The target is a GNAT family acetyltransferase from Burkholderiales.

Target sequence: MSTPATTSRHQVCSPDAHVELSLNSEGGLAGYTVFNRLVELERRADRYLRAPHSKYDPAYQRRGLATAVYRWGLDAGLCLMTGARQSPGAHALWHALARRYELGYVDLRSKTLRYLGPQVRPQVLDDLHTRMILLGQGWTMDGFCAAAGMR

Starting binder: MSMRELAARILEALERVRKELGSDLDIDIDVEDFRVEVRLRGENLTDDDIQAIAMALIRVFLSTPDYILRIWIETKGGRQRVVATFERSDDDDD

Structure prediction before any mutation:
């Protein structure tokens, strides 16, 4: 099975500039992880911040594949942000990553981020504007806040 | 950045990885009009080897935001191949 990663494009503003990693095994495609551009933020954020999305065949779930690929991105210097909704499994994965990487919470409204701290109350977690972030290699929370324009 | 400059950066990054892994990583780079394709092959690449390759490619991607990076890793009969493409994105003229 080949990945559908090859596309012909000549459009100036592609919304899907991203990294896609597909894992193939002897039984076919095991799954993939993408690091998508955050359309909810200014394009300047594309240089350091991505929203990961994974999909893996059930036969390969619980093997740590998504975690491993997220770590590849983080260790290369990429910061990650969750989307508005997060499954319990995704939530657990991000907290597992927090054992090795700095995790924080931000509020995302009107293309603006506001830092909420390293922990938030449960009611804040349920807010669709609340996002988790993980900092990649070489980042501090102060540096991230400065790059993102947070005061 | 031109495709040939991109290919040179990719090769430089992957040569550093090859030094770290030893002598057995085979690197093949094809430069086309709108993309660069990279094919890597090695005997019994470990998970750490794959991680090093992927991280090098992602670091190049981060320095070249006008491109889409796709990586696929194929395992058959215990052998691993890594294929990556950098394709120009048309979103750079704001």
């Amino acid at each position: 099975m080949s990945t559908p990663a090859t596309t012909s494009r000549h459009q100036v503003c592609s919304p899907d500039a991203h990294v896609e990693l597909s894992l193939n095994s002897e039984g076919g495609l095991a799954g993939y992880t993408v690091f998508n551009r955050l359309v909810e933020l200014e394009r300047r954020a594309d240089r350091y911040l991505r929203a990961p999305h994974s999909k893996y065949d059930p036969a390969y779930q619980r093997r740590g594949l998504a975690t491993a690929v997220y770590r590849w991105g983080l260790d290369a210097g990429l910061c990650l942000m969750t989307g508005a909704r997060q499954s319990p499994g995704a939530h657990a994965l991000w907290h597992a990553l927090a054992r090795r990487y700095e995790l924080g919470y931000v509020d995302l409204r009107s293309k603006t981020l506001r830092y909420l701290g390293p922990q938030v109350r449960p009611q804040v977690l349920d807010d669709l504007h609340t996002r988790m972030i993980l900092l990649g290699q070489g980042w501090t929370m102060d540096g991230f806040c400065a790059a993102a324009g947070m005061r | 950045m031109s495709m040939r400059e991109l290919a040179a950066r990719i090769l430089e990054a992957l040569e550093r990885v090859r030094k770290e892994l030893g002598s057995d990583l085979d690197i093949d780079i094809d430069v086309e009009d709108f993309r660069v394709e990279v094919r890597l092959r090695g005997e019994n690449l470990t998970d750490d080897d794959i991680q090093a390759i992927a991280m090098a490619l992602i670091r190049v991607f981060l320095s070249t935001p006008d491109y889409i990076l796709r990586i696929w890793i194929e395992t058959k009969g215990g052998r691993q191949r890594v294929v990556a493409t950098f394709e120009r994105s048309d979103d750079d003229d704001d």

All structures and changes in binding described here were predicted by computation, and none was measured.

## Design 1: Arg59, Ile68 and Glu74

The binder received p.Arg59Leu, p.Ile68Leu and p.Glu74Leu. Its helix 2 residue Arg59 had hydrogen-bonded to the target's Asp75 backbone, while on strand 3, Ile68 touched target Ala17 and His18, and Glu74 touched target Asn24. Predicted affinity fell sharply, and no reliable pose emerged. Leucine cannot make arginine's side-chain hydrogen bond, which may have contributed.

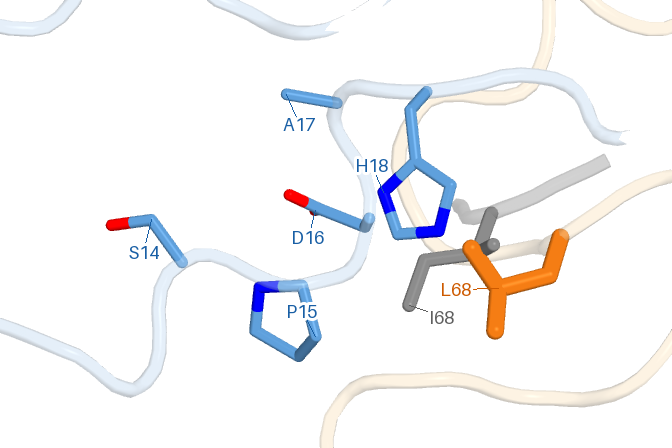
The p.Ile68Leu edit near target Ala17 and His18, with the old side chain gray, the new one orange and target residues blue. Throughout, dashed lines are the polar contacts of just the one model drawn; only those that persist from model to model count as bonds in the text.

## Design 2: Met55, Arg70 and Asp93

The starting binder next took p.Met55Phe, p.Arg70His and p.Asp93Met. Met55 had rested against the target's Trp72, Asp75 and Ala76, Arg70 formed a salt bridge with target Glu20, and Asp93 had no lasting contact. The combination was predicted to be very harmful. Its placement was uncertain, but short, mostly neutral histidine probably could not keep the salt bridge.

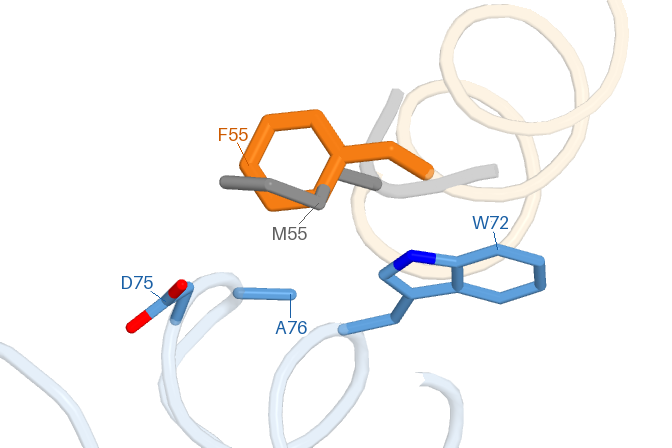
The p.Met55Phe edit beside target Trp72, Asp75 and Ala76.

## Design 3: Val38, Leu62 and Thr75

This design combined p.Val38Ile, p.Leu62Ala and p.Thr75Ile. Val38 made no stable contact, Leu62 grazed the target around Gly77 and Leu78, and Thr75 paired backbones with target Asn24. Predicted affinity was far lower. With no dependable pose, the cause remained unclear.

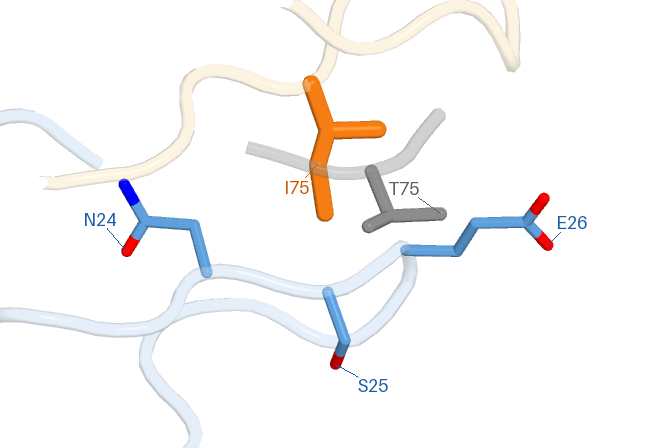
The p.Thr75Ile edit near target Asn24, Ser25 and Glu26.

## Design 4: Ile68, Thr75 and Asp94

Here p.Thr75Ile came with p.Ile68Val and p.Asp94Asn. Besides Thr75's bond to target Asn24, the old contacts were Ile68 against target Ala17 and His18, and Asp94 brushing target Arg43.

Predicted affinity rose, making this the best design so far. In a shifted pose, Ile75 kept the backbone bond and added packing against the target's Leu23, Ser25 and Tyr60. Val68 retained His18, and Asn94 made no lasting contact. The extra hydrophobic packing plausibly helped, though design 3 showed that Ile75 guaranteed nothing.

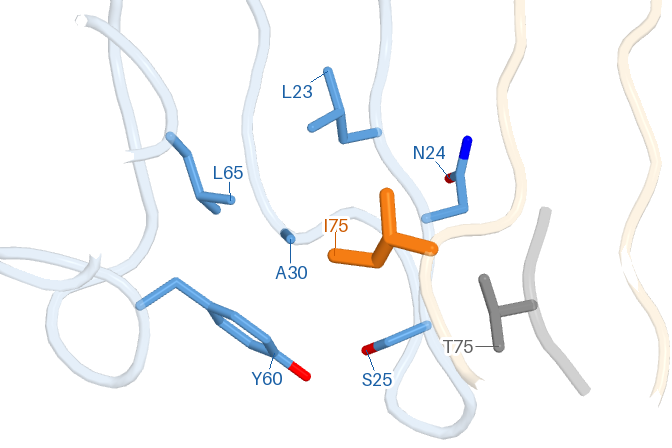
The p.Thr75Ile edit among target Leu23, Asn24, Ser25 and Tyr60.

## Design 5: Leu62, Trp72 and Asp91

Onto design 4 went p.Leu62Met, p.Trp72Asn and p.Asp91Ile. Leu62 had packed against target Gly77 and Leu78, the binder's Trp72 hydrogen-bonded to target Asn24, and Asp91 formed a salt bridge with target Arg43.

Together they were predicted to be helpful and were carried forward. Met62 kept leucine's partners, while both polar interactions disappeared. Elsewhere, binder Pro65 met target Arg47, and binder Tyr67 paired backbones with target His18. Longer strand pairing may have outweighed the losses.

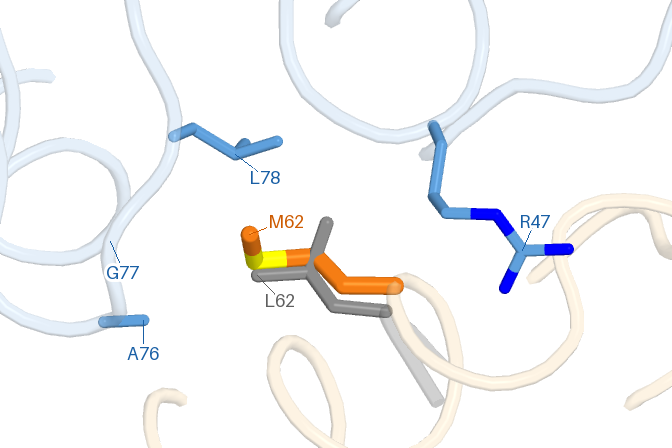
The p.Leu62Met edit near target Gly77 and Leu78.

## Design 6: Met55, Asn72 and Gly77

Design 5 received p.Met55Gln, p.Asn72Met and p.Gly77Gln. Met55 lay against the target's Trp72, Asp75 and Ala76, while Asn72 and Gly77 only skimmed the target. Predicted affinity fell steeply. Met72 reached target Asn24, but Gln55 kept only Trp72, and binder Tyr67 lost its pairing. Polar glutamine may suit this helical patch poorly.

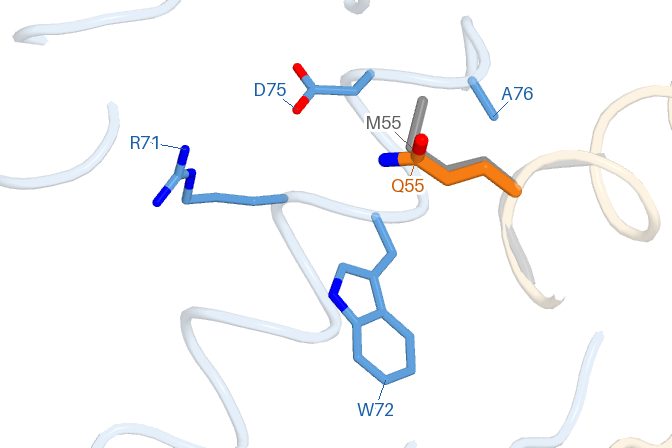
The p.Met55Gln edit facing target Trp72, Asp75 and Ala76.

## Design 7: Gln51 and Met62

Two helix edits, p.Gln51Leu and p.Met62Asn, replaced residues touching target Trp72 and target Gly77 and Leu78, respectively. Predicted affinity was much lower than for design 5, and the pose was unreliable. Short, polar asparagine may have covered Leu78 less well than leucine or methionine.

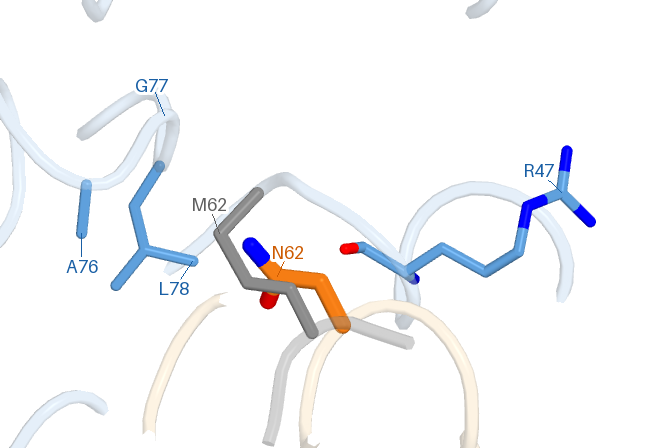
The p.Met62Asn edit near target Gly77 and Leu78.

## Design 8: Pro65 and Ile71

The next pair was p.Pro65Leu and p.Ile71Leu. Pro65 had leaned on target Arg47, and Ile71 packed against target Leu21 while pairing backbones with Glu20 and Ser22. A large fall in predicted affinity followed, with no credible pose. Losing proline's rigidity or isoleucine's strand-favoring branch could be responsible.

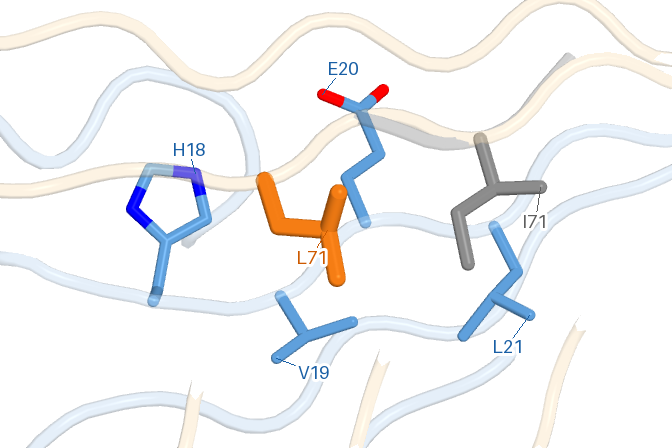
The p.Ile71Leu edit beside target Glu20 and Leu21.

## Design 9: Ile58, Arg59 and Ile91

This design introduced p.Ile58Asp, p.Arg59Met and p.Ile91Gln. Ile58 had covered target Ala76 and Leu78, Arg59 bonded to the target's Asp75 backbone, and Ile91 lacked a regular partner. The set was predicted to be severely harmful. No pose could be trusted, but burying aspartate against nonpolar residues is usually costly.

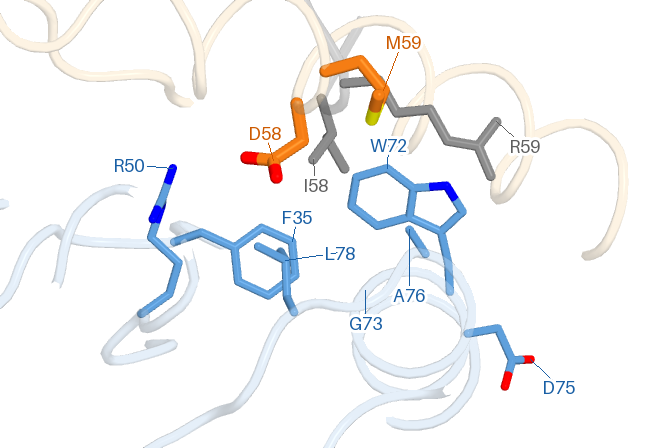
The p.Ile58Asp and p.Arg59Met edits near target Asp75, Ala76 and Leu78.

## Design 10: Arg59, Ser63 and Pro65

The edits were p.Arg59Glu, p.Ser63Pro and p.Pro65Phe. Arg59 had bonded to the target's Asp75 backbone, while Ser63's backbone and Pro65 engaged target Arg47. Predicted affinity dropped far below design 5's, leaving the placement unresolved. Glutamate might repel Asp75, and proline could distort the helix.

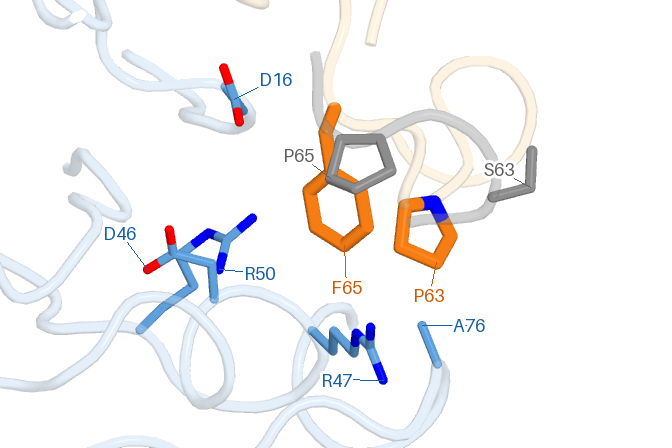
The p.Pro65Phe and p.Ser63Pro edits near target Arg47 and Arg50.

## Design 11: Ala54 and Met55

Neighbors on helix 2 changed through p.Ala54Val and p.Met55Ile. Both had touched the target's Trp72, with Met55 also reaching Asp75 and Ala76.

Predicted affinity was higher, and this became the best design so far. Both positions kept their partners, and contact with target Leu23 passed from binder Ile73 to Ile75. The branched hydrophobic side chains may fit more snugly around the tryptophan, though neither was tested alone.

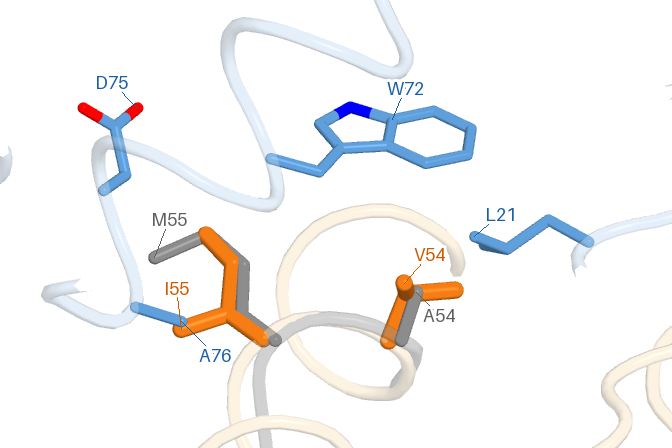
The p.Met55Ile and p.Ala54Val edits around target Trp72.

## Design 12: Leu69, Lys76 and Asp90

Design 11 took p.Leu69Glu, p.Lys76Asn and p.Asp90Tyr. Leu69 had packed against target Val19 and paired with His18 and Glu20. Lys76 formed a salt bridge with target Glu26, and Asp90 grazed target Pro15 and Asp16.

Predicted affinity plunged. The binder docked differently, with Glu69 engaging the target's Arg37, Arg43 and Arg50, and Lys76's salt bridge gone. A charge facing hydrophobic Val19 probably disfavored the original pairing.

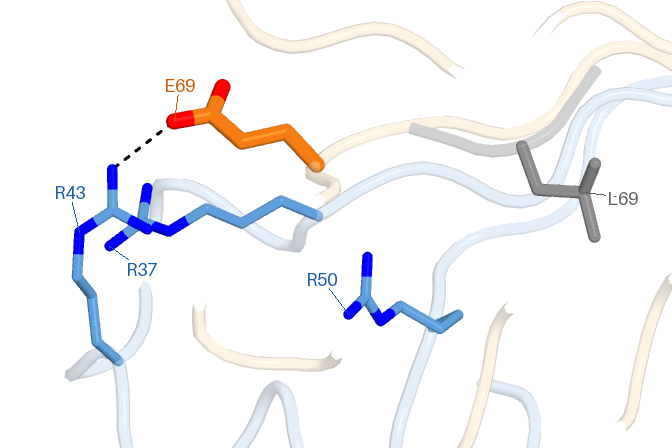
The p.Leu69Glu edit with target Arg37, Arg43 and Arg50.

## Design 13: Val68, Leu69 and Ile71

Strand 3 received p.Val68Leu, p.Leu69His and p.Ile71Val, at residues that had packed against target His18, Val19 and Leu21, respectively. These were predicted to be strongly harmful. The strand slipped, with Val71 pairing with target His18 and Glu20 instead of Glu20 and Ser22. The original hydrophobic side chains likely helped set the alignment.

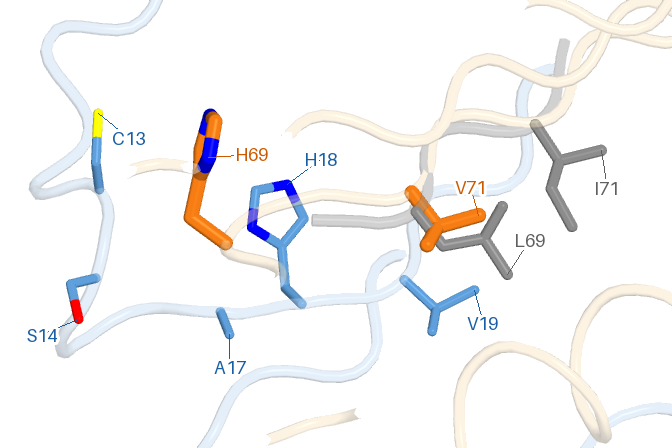
The p.Leu69His and p.Ile71Val edits near target His18 and Val19.

## Design 14: Phe61, Asp66 and Ile71

This design carried p.Phe61Met, p.Asp66Asn and p.Ile71Phe. Phe61 had spanned the target's Ala17, His18, Val19 and Arg50, Asp66 brushed Ala17, and Ile71 paired along the target strand at Leu21. Predicted affinity was lower than design 11's. Met61 retained only Arg50, and the other two lost stable contact. Methionine may lack the ring's breadth, while phenylalanine may be too bulky at 71.

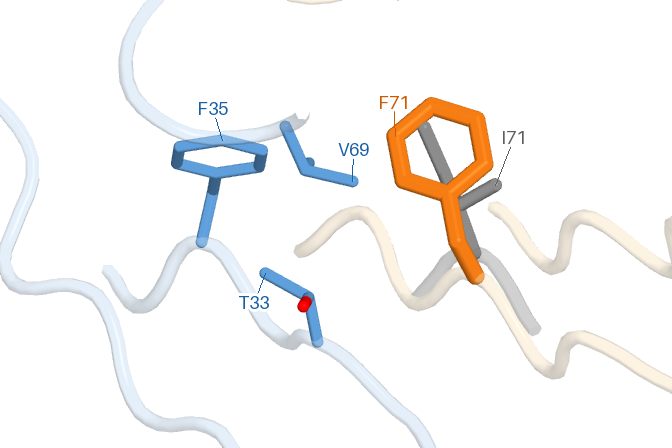
The p.Ile71Phe edit with target Thr33, Phe35 and Val69.

## Design 15: Tyr67, Glu74 and Ser89

Next came p.Tyr67Glu, p.Glu74Gln and p.Ser89Gly. Tyr67 had paired with target His18, Glu74 hydrogen-bonded to the target's Glu26 backbone, and Ser89 touched target Ala17. Predicted affinity fell heavily. All three interactions vanished, and binder Ile71 now paired with His18. Weakening both ends of the strand may have let it slide.

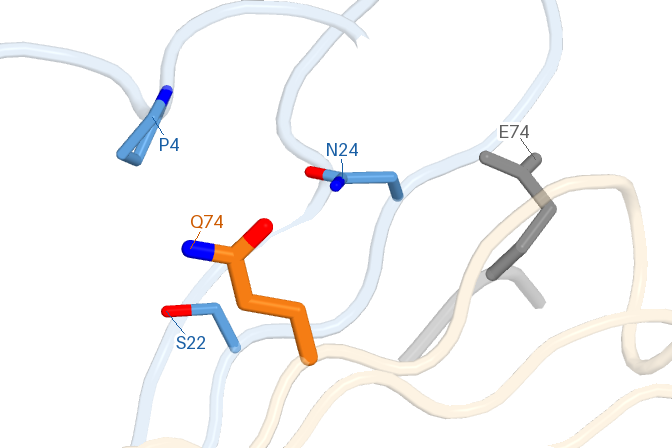
The p.Glu74Gln edit near target Ser22 and Asn24.

## Design 16: Tyr67 and Asp90

With p.Tyr67Phe and p.Asp90Tyr, this design altered one residue paired with target His18 and another skimming target Pro15 and Asp16. The pair was predicted to be harmless but offered no gain, so design 11 stayed. Both new rings only grazed the target, and the His18 pairing lapsed, suggesting that this bond was dispensable.

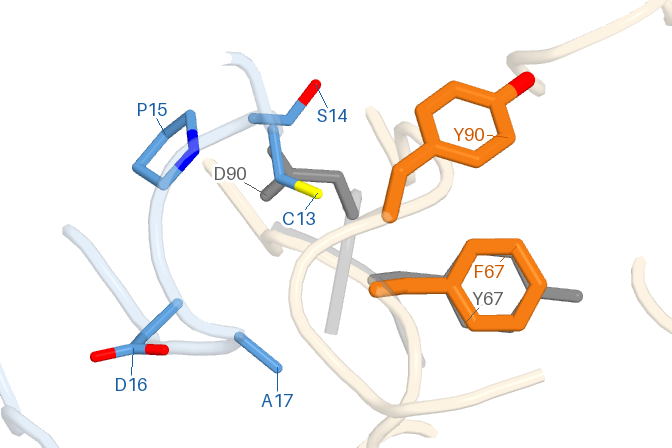
The p.Asp90Tyr and p.Tyr67Phe edits beside target Ser14 through Ala17.

## Design 17: Ile55 and Ile91

Here p.Ile55Arg and p.Ile91Met replaced Ile55, against target Trp72, Asp75 and Ala76, and Ile91, by now against target Arg43. Predicted affinity fell. Arg55 lost Trp72 without forming a salt bridge to Asp75, and Met91 lost Arg43. Compact hydrophobic packing seemed more useful at 55 than charge.

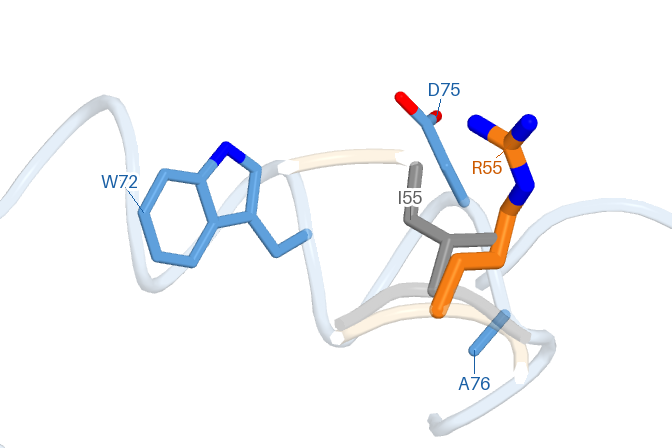
The p.Ile55Arg edit facing target Trp72, Asp75 and Ala76.

## Design 18: Ile73, Glu74 and Ser89

This design combined p.Ile73Val, p.Glu74Asp and p.Ser89Val. Ile73 had paired with target Ser22 and Asn24 and touched Trp72, Glu74 engaged target Ser25 and Glu26, and Ser89 touched target Ala17. Predicted affinity was essentially unchanged, and the edits were not kept. Val73 preserved the pairing and traded Trp72 for Leu23, Val89 kept Ala17, and Asp74 lost its hydrogen bond. The preserved pairing probably cushioned the changes.

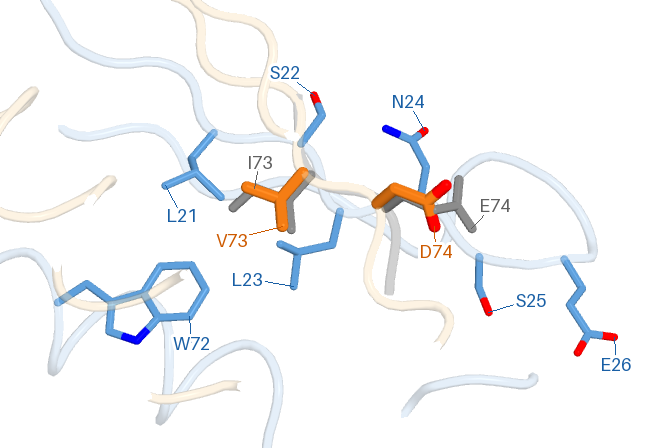
The p.Ile73Val and p.Glu74Asp edits along target Leu21 through Glu26.

## What this target wants

Design 11, combining the edits of designs 4, 5 and 11, was best overall, with far higher predicted affinity than the start and a confidently modelled interface.

Final binder: MSMRELAARILEALERVRKELGSDLDIDIDVEDFRVEVRLRGENLTDDDIQAIVIALIRVFMSTPDYVLRINIEIKGGRQRVVATFERSDIDDN

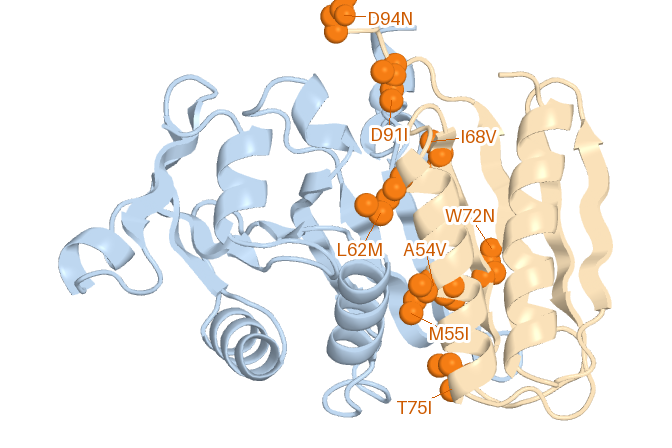
The final complex, with the target pale blue, the binder pale orange and side chains that differ from the start as orange spheres.

The predictions favor a binder strand paired along the target's His18 to Asn24. It carries hydrophobic side chains: Leu69 against target Val19, Ile71 against Leu21, isoleucine or valine at 73, and Ile75 against Leu23. Binder Arg70 and Lys76 add salt bridges to target Glu20 and Glu26.

On the binder's helix, they favor Val54 and Ile55 against target Trp72, Ile58 and Met62 over Leu78, aromatic Phe61 near Val19, and Arg59 reaching the Asp75 backbone.

They disfavor polar or charged replacements at binder positions 55, 58, 62 and 69, and substitutions of Arg59, Pro65 or Ile71. Since edits always came in groups, these preferences remain inferences about individual positions.